Mutational analysis of a minibinder against a Rieske iron-sulfur subunit

The target is the Rieske iron-sulfur subunit of the cytochrome bc1 complex from Nocardioides.

Target sequence: MDCLSRRGLISAASVGVTGPLLVVDDAEAGSRALIRTNQVPVGGGVVIRNRRVVVTQPRAGRFRVFSAICTHQGCTVSHVADRRIVCPCHGSRYAITDGAVVAGPAPRPLPRRAFVVRRGRIFLT

Starting binder sequence: QYGVYELDFIKKYKNDKDEEVIMGFPITLNVSGEEAEYIADYIIKIFKSFDPNIEMEADIKKLQ

Here is the predicted structure of the unmutated complex.
């Protein structure tokens, strides 16, 4: 009875402290790169349709990867222009920095995707 | 106030071949904004306890 009242036992399991740390050195093994870092415009980004992602570079050397699936009705975003990720269906636009909705009917940001940059290449993880 | 928060971590470190690696990963939680901040700081603290030379930051965004 006394050990069941200790908060530490539940908190450690709930927090999930063993997250993605464990896969650091295997990030490139067996995977195909999304794109090279020098192919991503600074202040812009590239839609990679067959991987359903958009890769952005808001500032030089700072990369982000988002789902390319518009949060309004599931259209694929078409391109990046003026620091915005553009959905062609109903006018939704998203910021390249964090995927936040900046225009249109989309109700939520684009989800972020896990990625690794190594030796000038970007990989989905 | 409770909501759905996305904690977006960016970590930069050197691997065993002395190459720079940048890793980005999200974690989604149903918590308060204060809890999201605390958990983000705690996770960074854990990573730095294993390697104090890493560069790591988190952006926190309310999704819902």
């Amino acid at each position: 009875m006394d050990c069941l009242s200790r908060r530490g036992l539940i908190s450690a399991a709930s927090v999930g402290v063993t997250g993605p740390l464990l896969v650091v050195d295997d990030a490139e093994a067996g995977s195909r790169a999304l794109i090279r870092t020098n192919q991503v415009p600074v202040g812009g980004g590239v839609v990679i349709r067959n991987r359903r992602v958009v890769v952005t570079q808001p500032r030089a050397g700072r990369f982000r990867v988002f789902s390319a699936i518009c949060t309004h009705q599931g259209c694929t975003v078409s391109h990046v222009a003026d620091r915005r990720i553009v959905c062609p269906c109903h006018g939704s636009r998203y910021a390249i920095t964090d995927g936040a909705v900046v225009a249109g009917p989309a109700p939520r940001p684009l989800p972020r995707r896990a990625f690794v940059v190594r030796r000038g290449r970007i990989f989905l993880t | 106030q409770y909501g759905v928060y996305e904690l977006d971590f960016i970590k930069k470190y050197k691997n065993d071949k002395d190459e720079e690696v940048i890793m980005g990963f999200p974690i989604t939680l149903n918590v308060s904004g204060e809890e999201a901040e605390y958990i983000a700081d705690y996770i960074i603290k854990i990573f730095k306890s294993f390697d104090p030379n890493i560069e790591m930051e988190a952006d926190i965004k309310k999704l819902q």

All structures and outcomes described here are computational predictions, untested by experiment.

1. The first variant introduces V21E into strand 2 of the starting binder, where valine grazes target V116, V117 and R118. Relative to the parent, meaning the best design so far, it is predicted to bind about the same. Glutamate rests against target R118, while binder E19 loses contact with target R119, so the changes may cancel. The mutation is not kept.

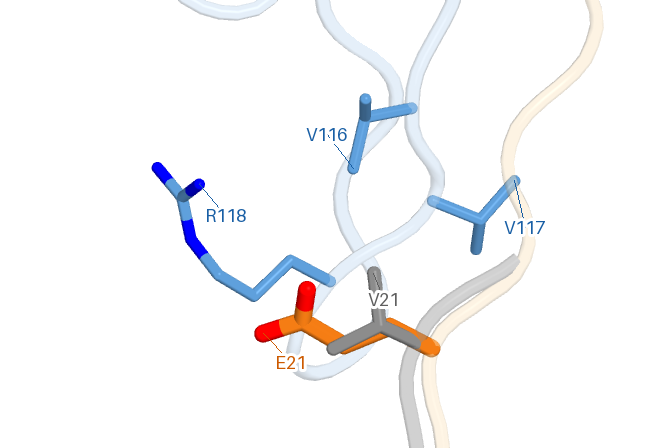
V21E beside target V116, V117 and R118, with the old side chain gray, the new one orange and target residues blue. Here and below, any dashes link polar atoms that lie close in one sampled model; the description keeps to bonds found in a majority of the models.

2. E37K alters a helix residue without steady target contact, while E57T replaces a strand 3 glutamate that pairs with target R62. This variant is predicted to be a far weaker binder than the parent. Neither new residue engages the target steadily, although binder D59 gains a salt bridge to target R64. Losing negative charge may be costly against this arginine-rich site, but the effects of the mutations cannot be separated.

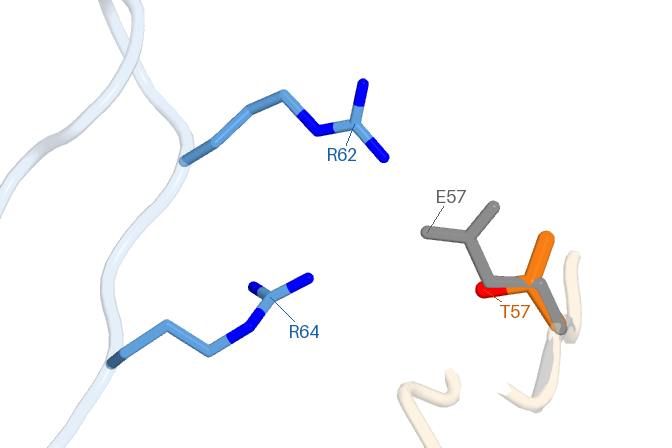
E57T with target R62 and R64.

3. D59Q neutralizes a strand 3 aspartate that lightly contacts target R112. Introducing it is expected to lower binding sharply. The binder no longer has a reliable placement, which suggests that the charge matters more than its slight contact implies.

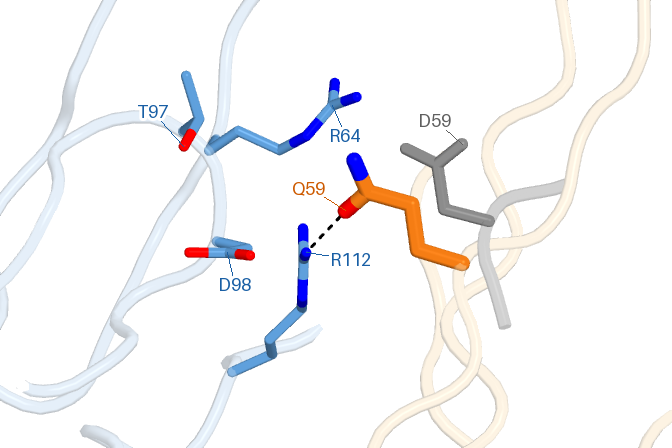
D59Q with target R64, T97, D98 and R112.

4. Y42N replaces a helix tyrosine that makes no lasting target contact. The variant is expected to bind about as well as the parent, which is retained. Asparagine makes no such contact either, consistent with a position outside the interface.

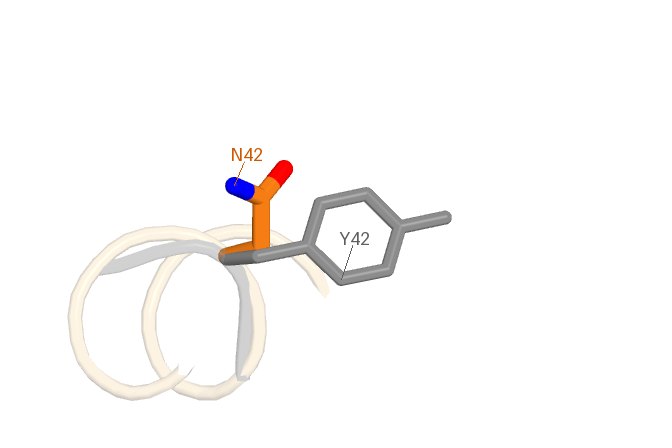
Y42N, with the old binder laid onto the new pose and no target residue near enough to draw.

5. P26Q removes a strand 2 proline lying against target R112 and A114. The variant is modelled as a much weaker binder. Its position on the target becomes uncertain, perhaps because flexible glutamine supplies neither the compact ring nor the backbone restraint of proline.

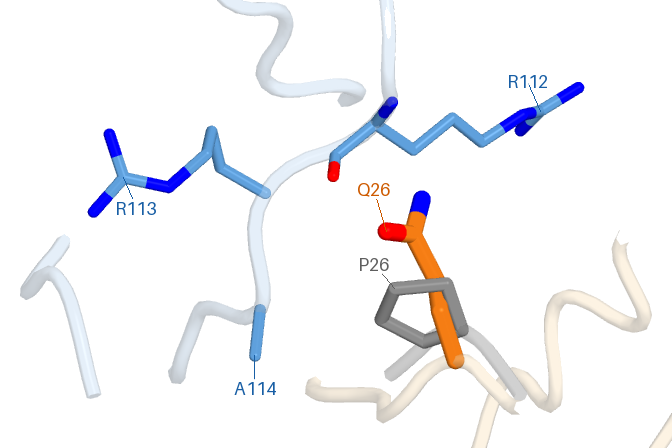
P26Q laid onto the parent's pose, with target R112, R113 and A114.

6. K11R in strand 1 and Q64I in strand 3 both alter residues without steady target contacts. Introducing them is predicted to lower binding. Binder R11 hydrogen-bonds to the backbone of target L21, which binder F25 also meets. Binder I64 brushes target R108 and binder D59 pairs with target R64, but binder K61 loses its packing against target D98. That loss may outweigh the gains, though the contacts offer no clear explanation.

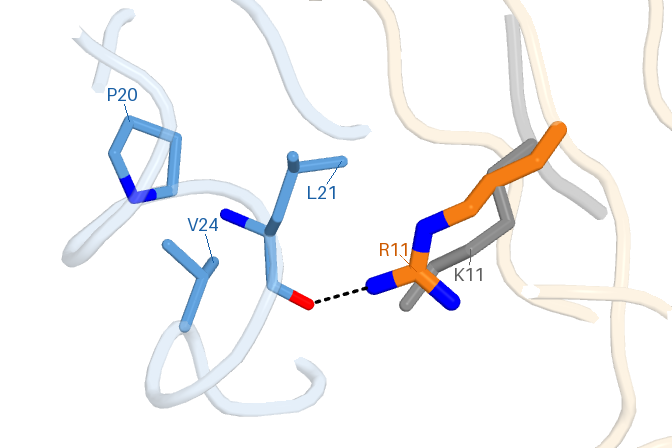
K11R with target P20, L21 and V24.

7. I10R replaces a strand 1 isoleucine nestled against target R64 and F115. Relative to the parent, the variant is predicted to bind far worse. No dependable pose emerges, plausibly because a long, positive side chain is repelled by target R64 and the neighbouring arginines.

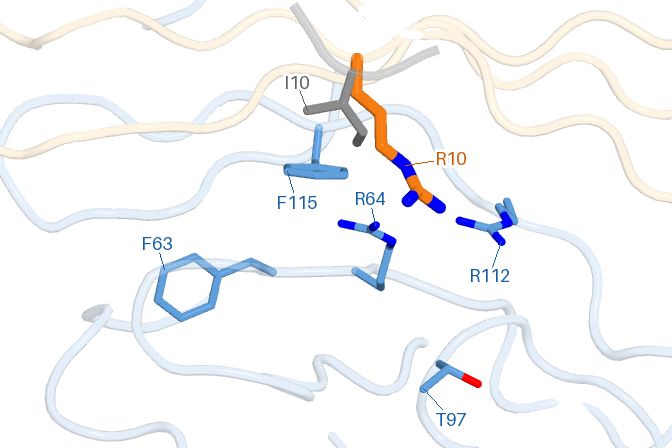
I10R laid onto the parent's pose, with target residues including R64, R112 and F115.

8. D8F and I10D alter strand 1, where binder D8 lies against target R112 in a salt bridge and binder I10 contacts target R64 and F115. The variant is predicted to be a stronger binder and becomes the parent. In a shifted pose, F8 rests on target R64 and R112, D10 forms salt bridges with target R62 and R64, and binder L63 leaves target P109. The pair may work by placing an aromatic face against the arginines while moving the negative charge to new partners.

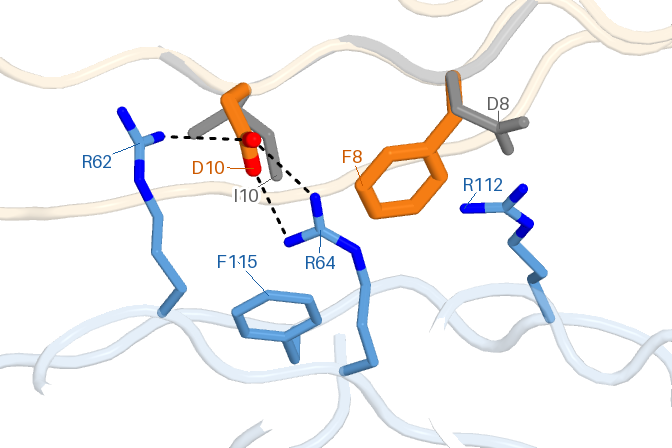
D8F and I10D with target R62, R64, R112 and F115, the old binder laid onto the new pose.

9. E19K and E20D alter strand 2, where binder E19 contacts target R119 through packing and a salt bridge, and binder E20 skims target V117 and R118. Introducing both is expected to lower binding greatly. The binder cannot be placed with confidence. Charge reversal beside target R119 is a likely cause, although shortening binder residue 20 may contribute.

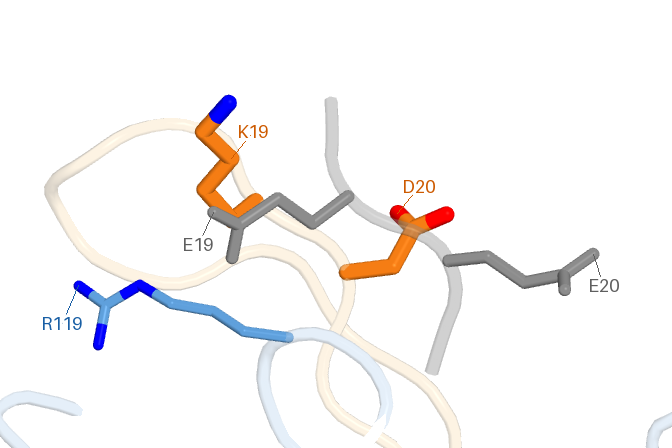
E19K and E20D with target R119.

10. F8D restores the original aspartate, removing the ring that meets target R64 and R112. The variant is predicted to bind far worse than the parent. The pose shifts, and D8 forms salt bridges with both arginines but retains packing only against R112. This isolated reversion suggests that, with binder D10 present, the ring's packing is worth more than further charge pairing.

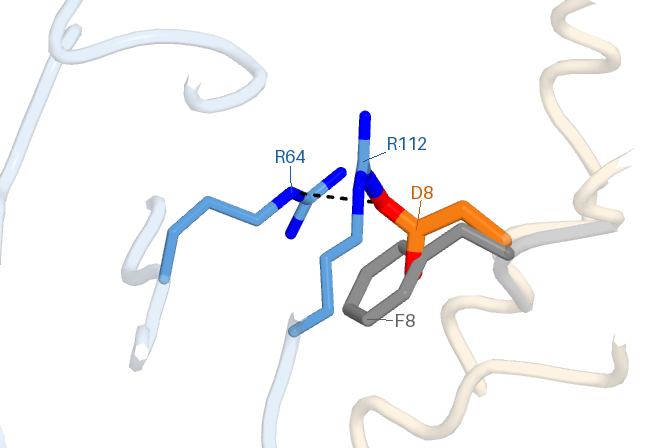
F8D with target R64 and R112, the old binder laid onto the new pose.

11. K61R replaces a strand 3 lysine that lies against target D98 and forms a salt bridge with it. The variant is computed to be a stronger binder and is carried forward. The pose shifts, with R61 hydrogen-bonding to the backbone of target D98 and leaning on target P109. Its broad guanidinium group may suit this loop well enough to offset the nearby positive charge of target R112.

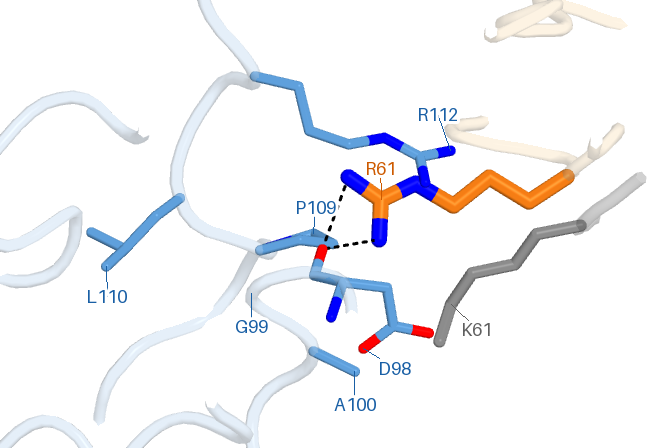
K61R with target residues including D98, P109 and R112.

12. G24W adds a large side chain to strand 2, where glycine makes a backbone hydrogen bond with target F115. Introducing it is predicted to leave binding essentially intact, and the parent stays unchanged. The backbone bond survives in a shifted pose, and tryptophan contacts target R64 and F115. Binder E6 gains a backbone hydrogen bond to target R112, binder F8 trades target R64 for R113 and A114, and binder P26 loses target A114. These gains and losses appear to balance.

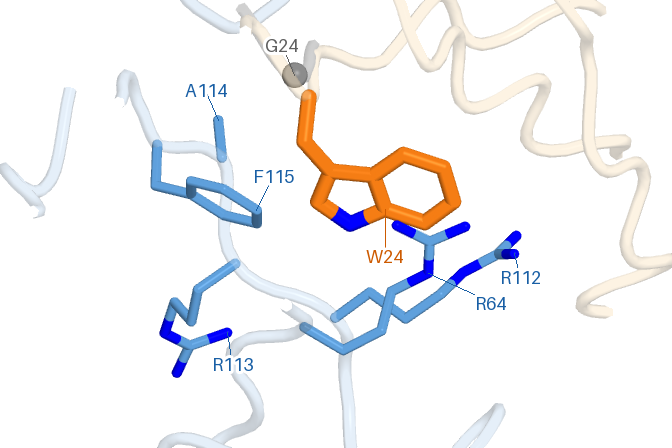
G24W with target R64 and R112 to F115, the old binder laid onto the new pose.

13. F8E removes the ring contacting target R64 and R112, while P26A removes the proline contacting target A114. Relative to the parent, the variant is expected to bind much worse. It has no well-defined pose. Either loss of packing could be responsible, since earlier single mutations of binder F8 and P26 were also unfavorable.

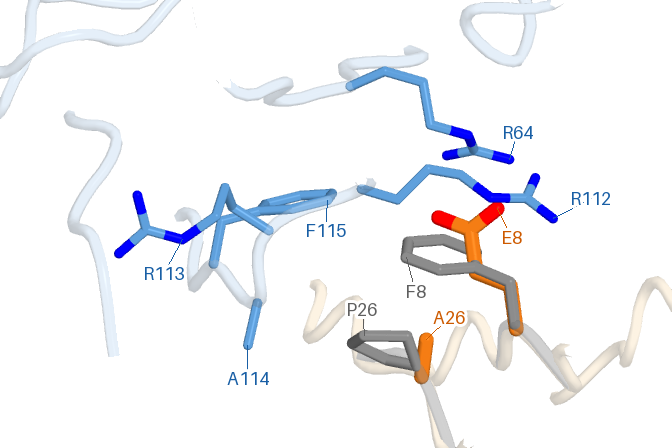
F8E and P26A laid onto the parent's pose, with target R64 and R112 to F115.

14. F8W enlarges the aromatic side chain lying on target R64 and R112. The variant is predicted to be a far weaker binder. Tryptophan lies along target R112 to F115 and leaves R64, while binder R61 gains packing against target R112 and binder P26 loses target A114. The larger ring apparently fits the phenylalanine site poorly.

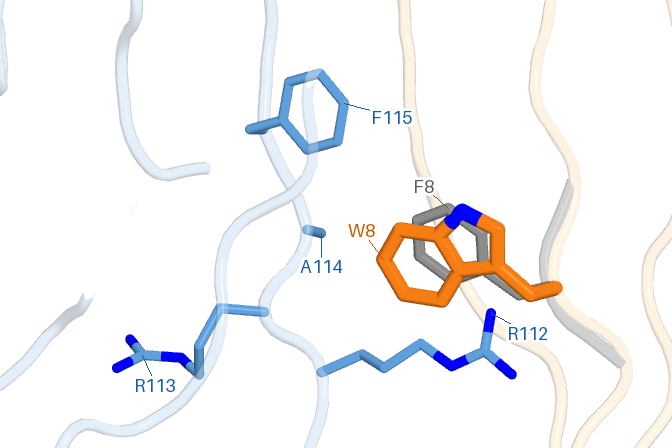
F8W with target R112 to F115, the old binder laid onto the new pose.

15. F8R replaces the same ring beside target R64 and R112, and D16E lengthens a loop residue without steady target contact. Introducing them is expected to lower binding severely. No reliable complex results. Repulsion between arginines is the likelier explanation, although neither mutation is tested alone.

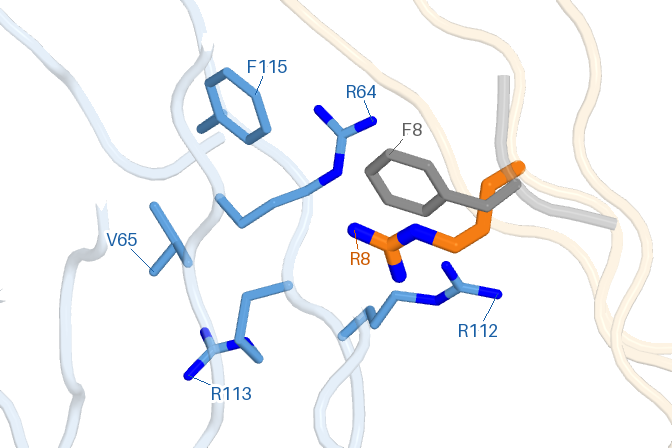
F8R laid onto the parent's pose, with target residues including R64, R112 and R113.

16. D59E lengthens the strand 3 aspartate that now forms a salt bridge with target R112. The variant is predicted to bind better than the parent and replaces it. E59 pairs with target R64 as well as R112, and binder P26 regains contact with target R112. The extra methylene plausibly lets the carboxylate reach both arginines.

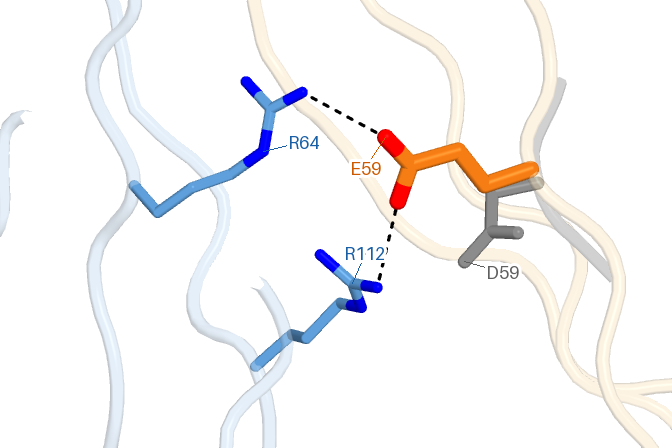
D59E with target R64 and R112.

The best design carries D8F, I10D, D59E and K61R. It is predicted to bind far better than the starting binder, and its interface is modelled with confidence.

Final binder sequence: QYGVYELFFDKKYKNDKDEEVIMGFPITLNVSGEEAEYIADYIIKIFKSFDPNIEMEAEIRKLQ

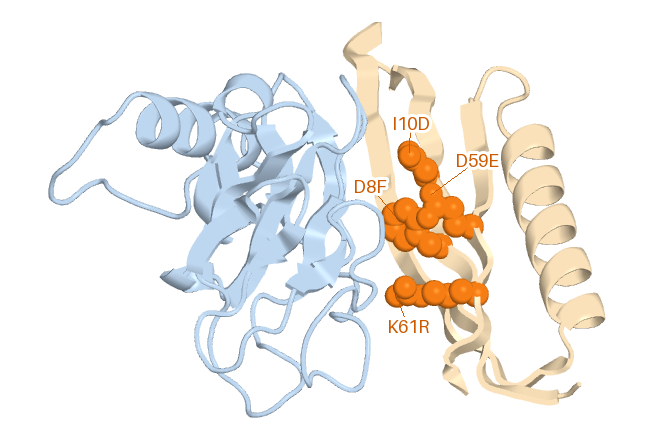
The final complex, with the target pale blue, the binder pale orange and side chains that differ from the start as orange spheres.

The predictions favor a binder that pairs with the target's strand and surrounds an aromatic contact with acidic residues. Binder I22 and G24 make backbone hydrogen bonds to target V117 and F115, supported by binder M23 against target V116 and a proline at position 26 against target R112 and A114. Position 8 favors phenylalanine, which meets target R64, R112 and F115. Acidic binder residues supply salt bridges to the target's arginines: E6 to R112, D10 to R62 and R64, E19 to R119, E57 to R62, and E59 to R64 and R112. Arginine is preferred to lysine at position 61, beside target D98 and P109.

The predictions disfavor arginine at binder position 10, glutamine at 26 or 59, and replacing F8 with aspartate or tryptophan. Paired mutations argue less directly against positive charge at 8 or 19 and against removing the acid at 57. Positions 21, 24 and 42 tolerate the substitutions tried, without predicted benefit.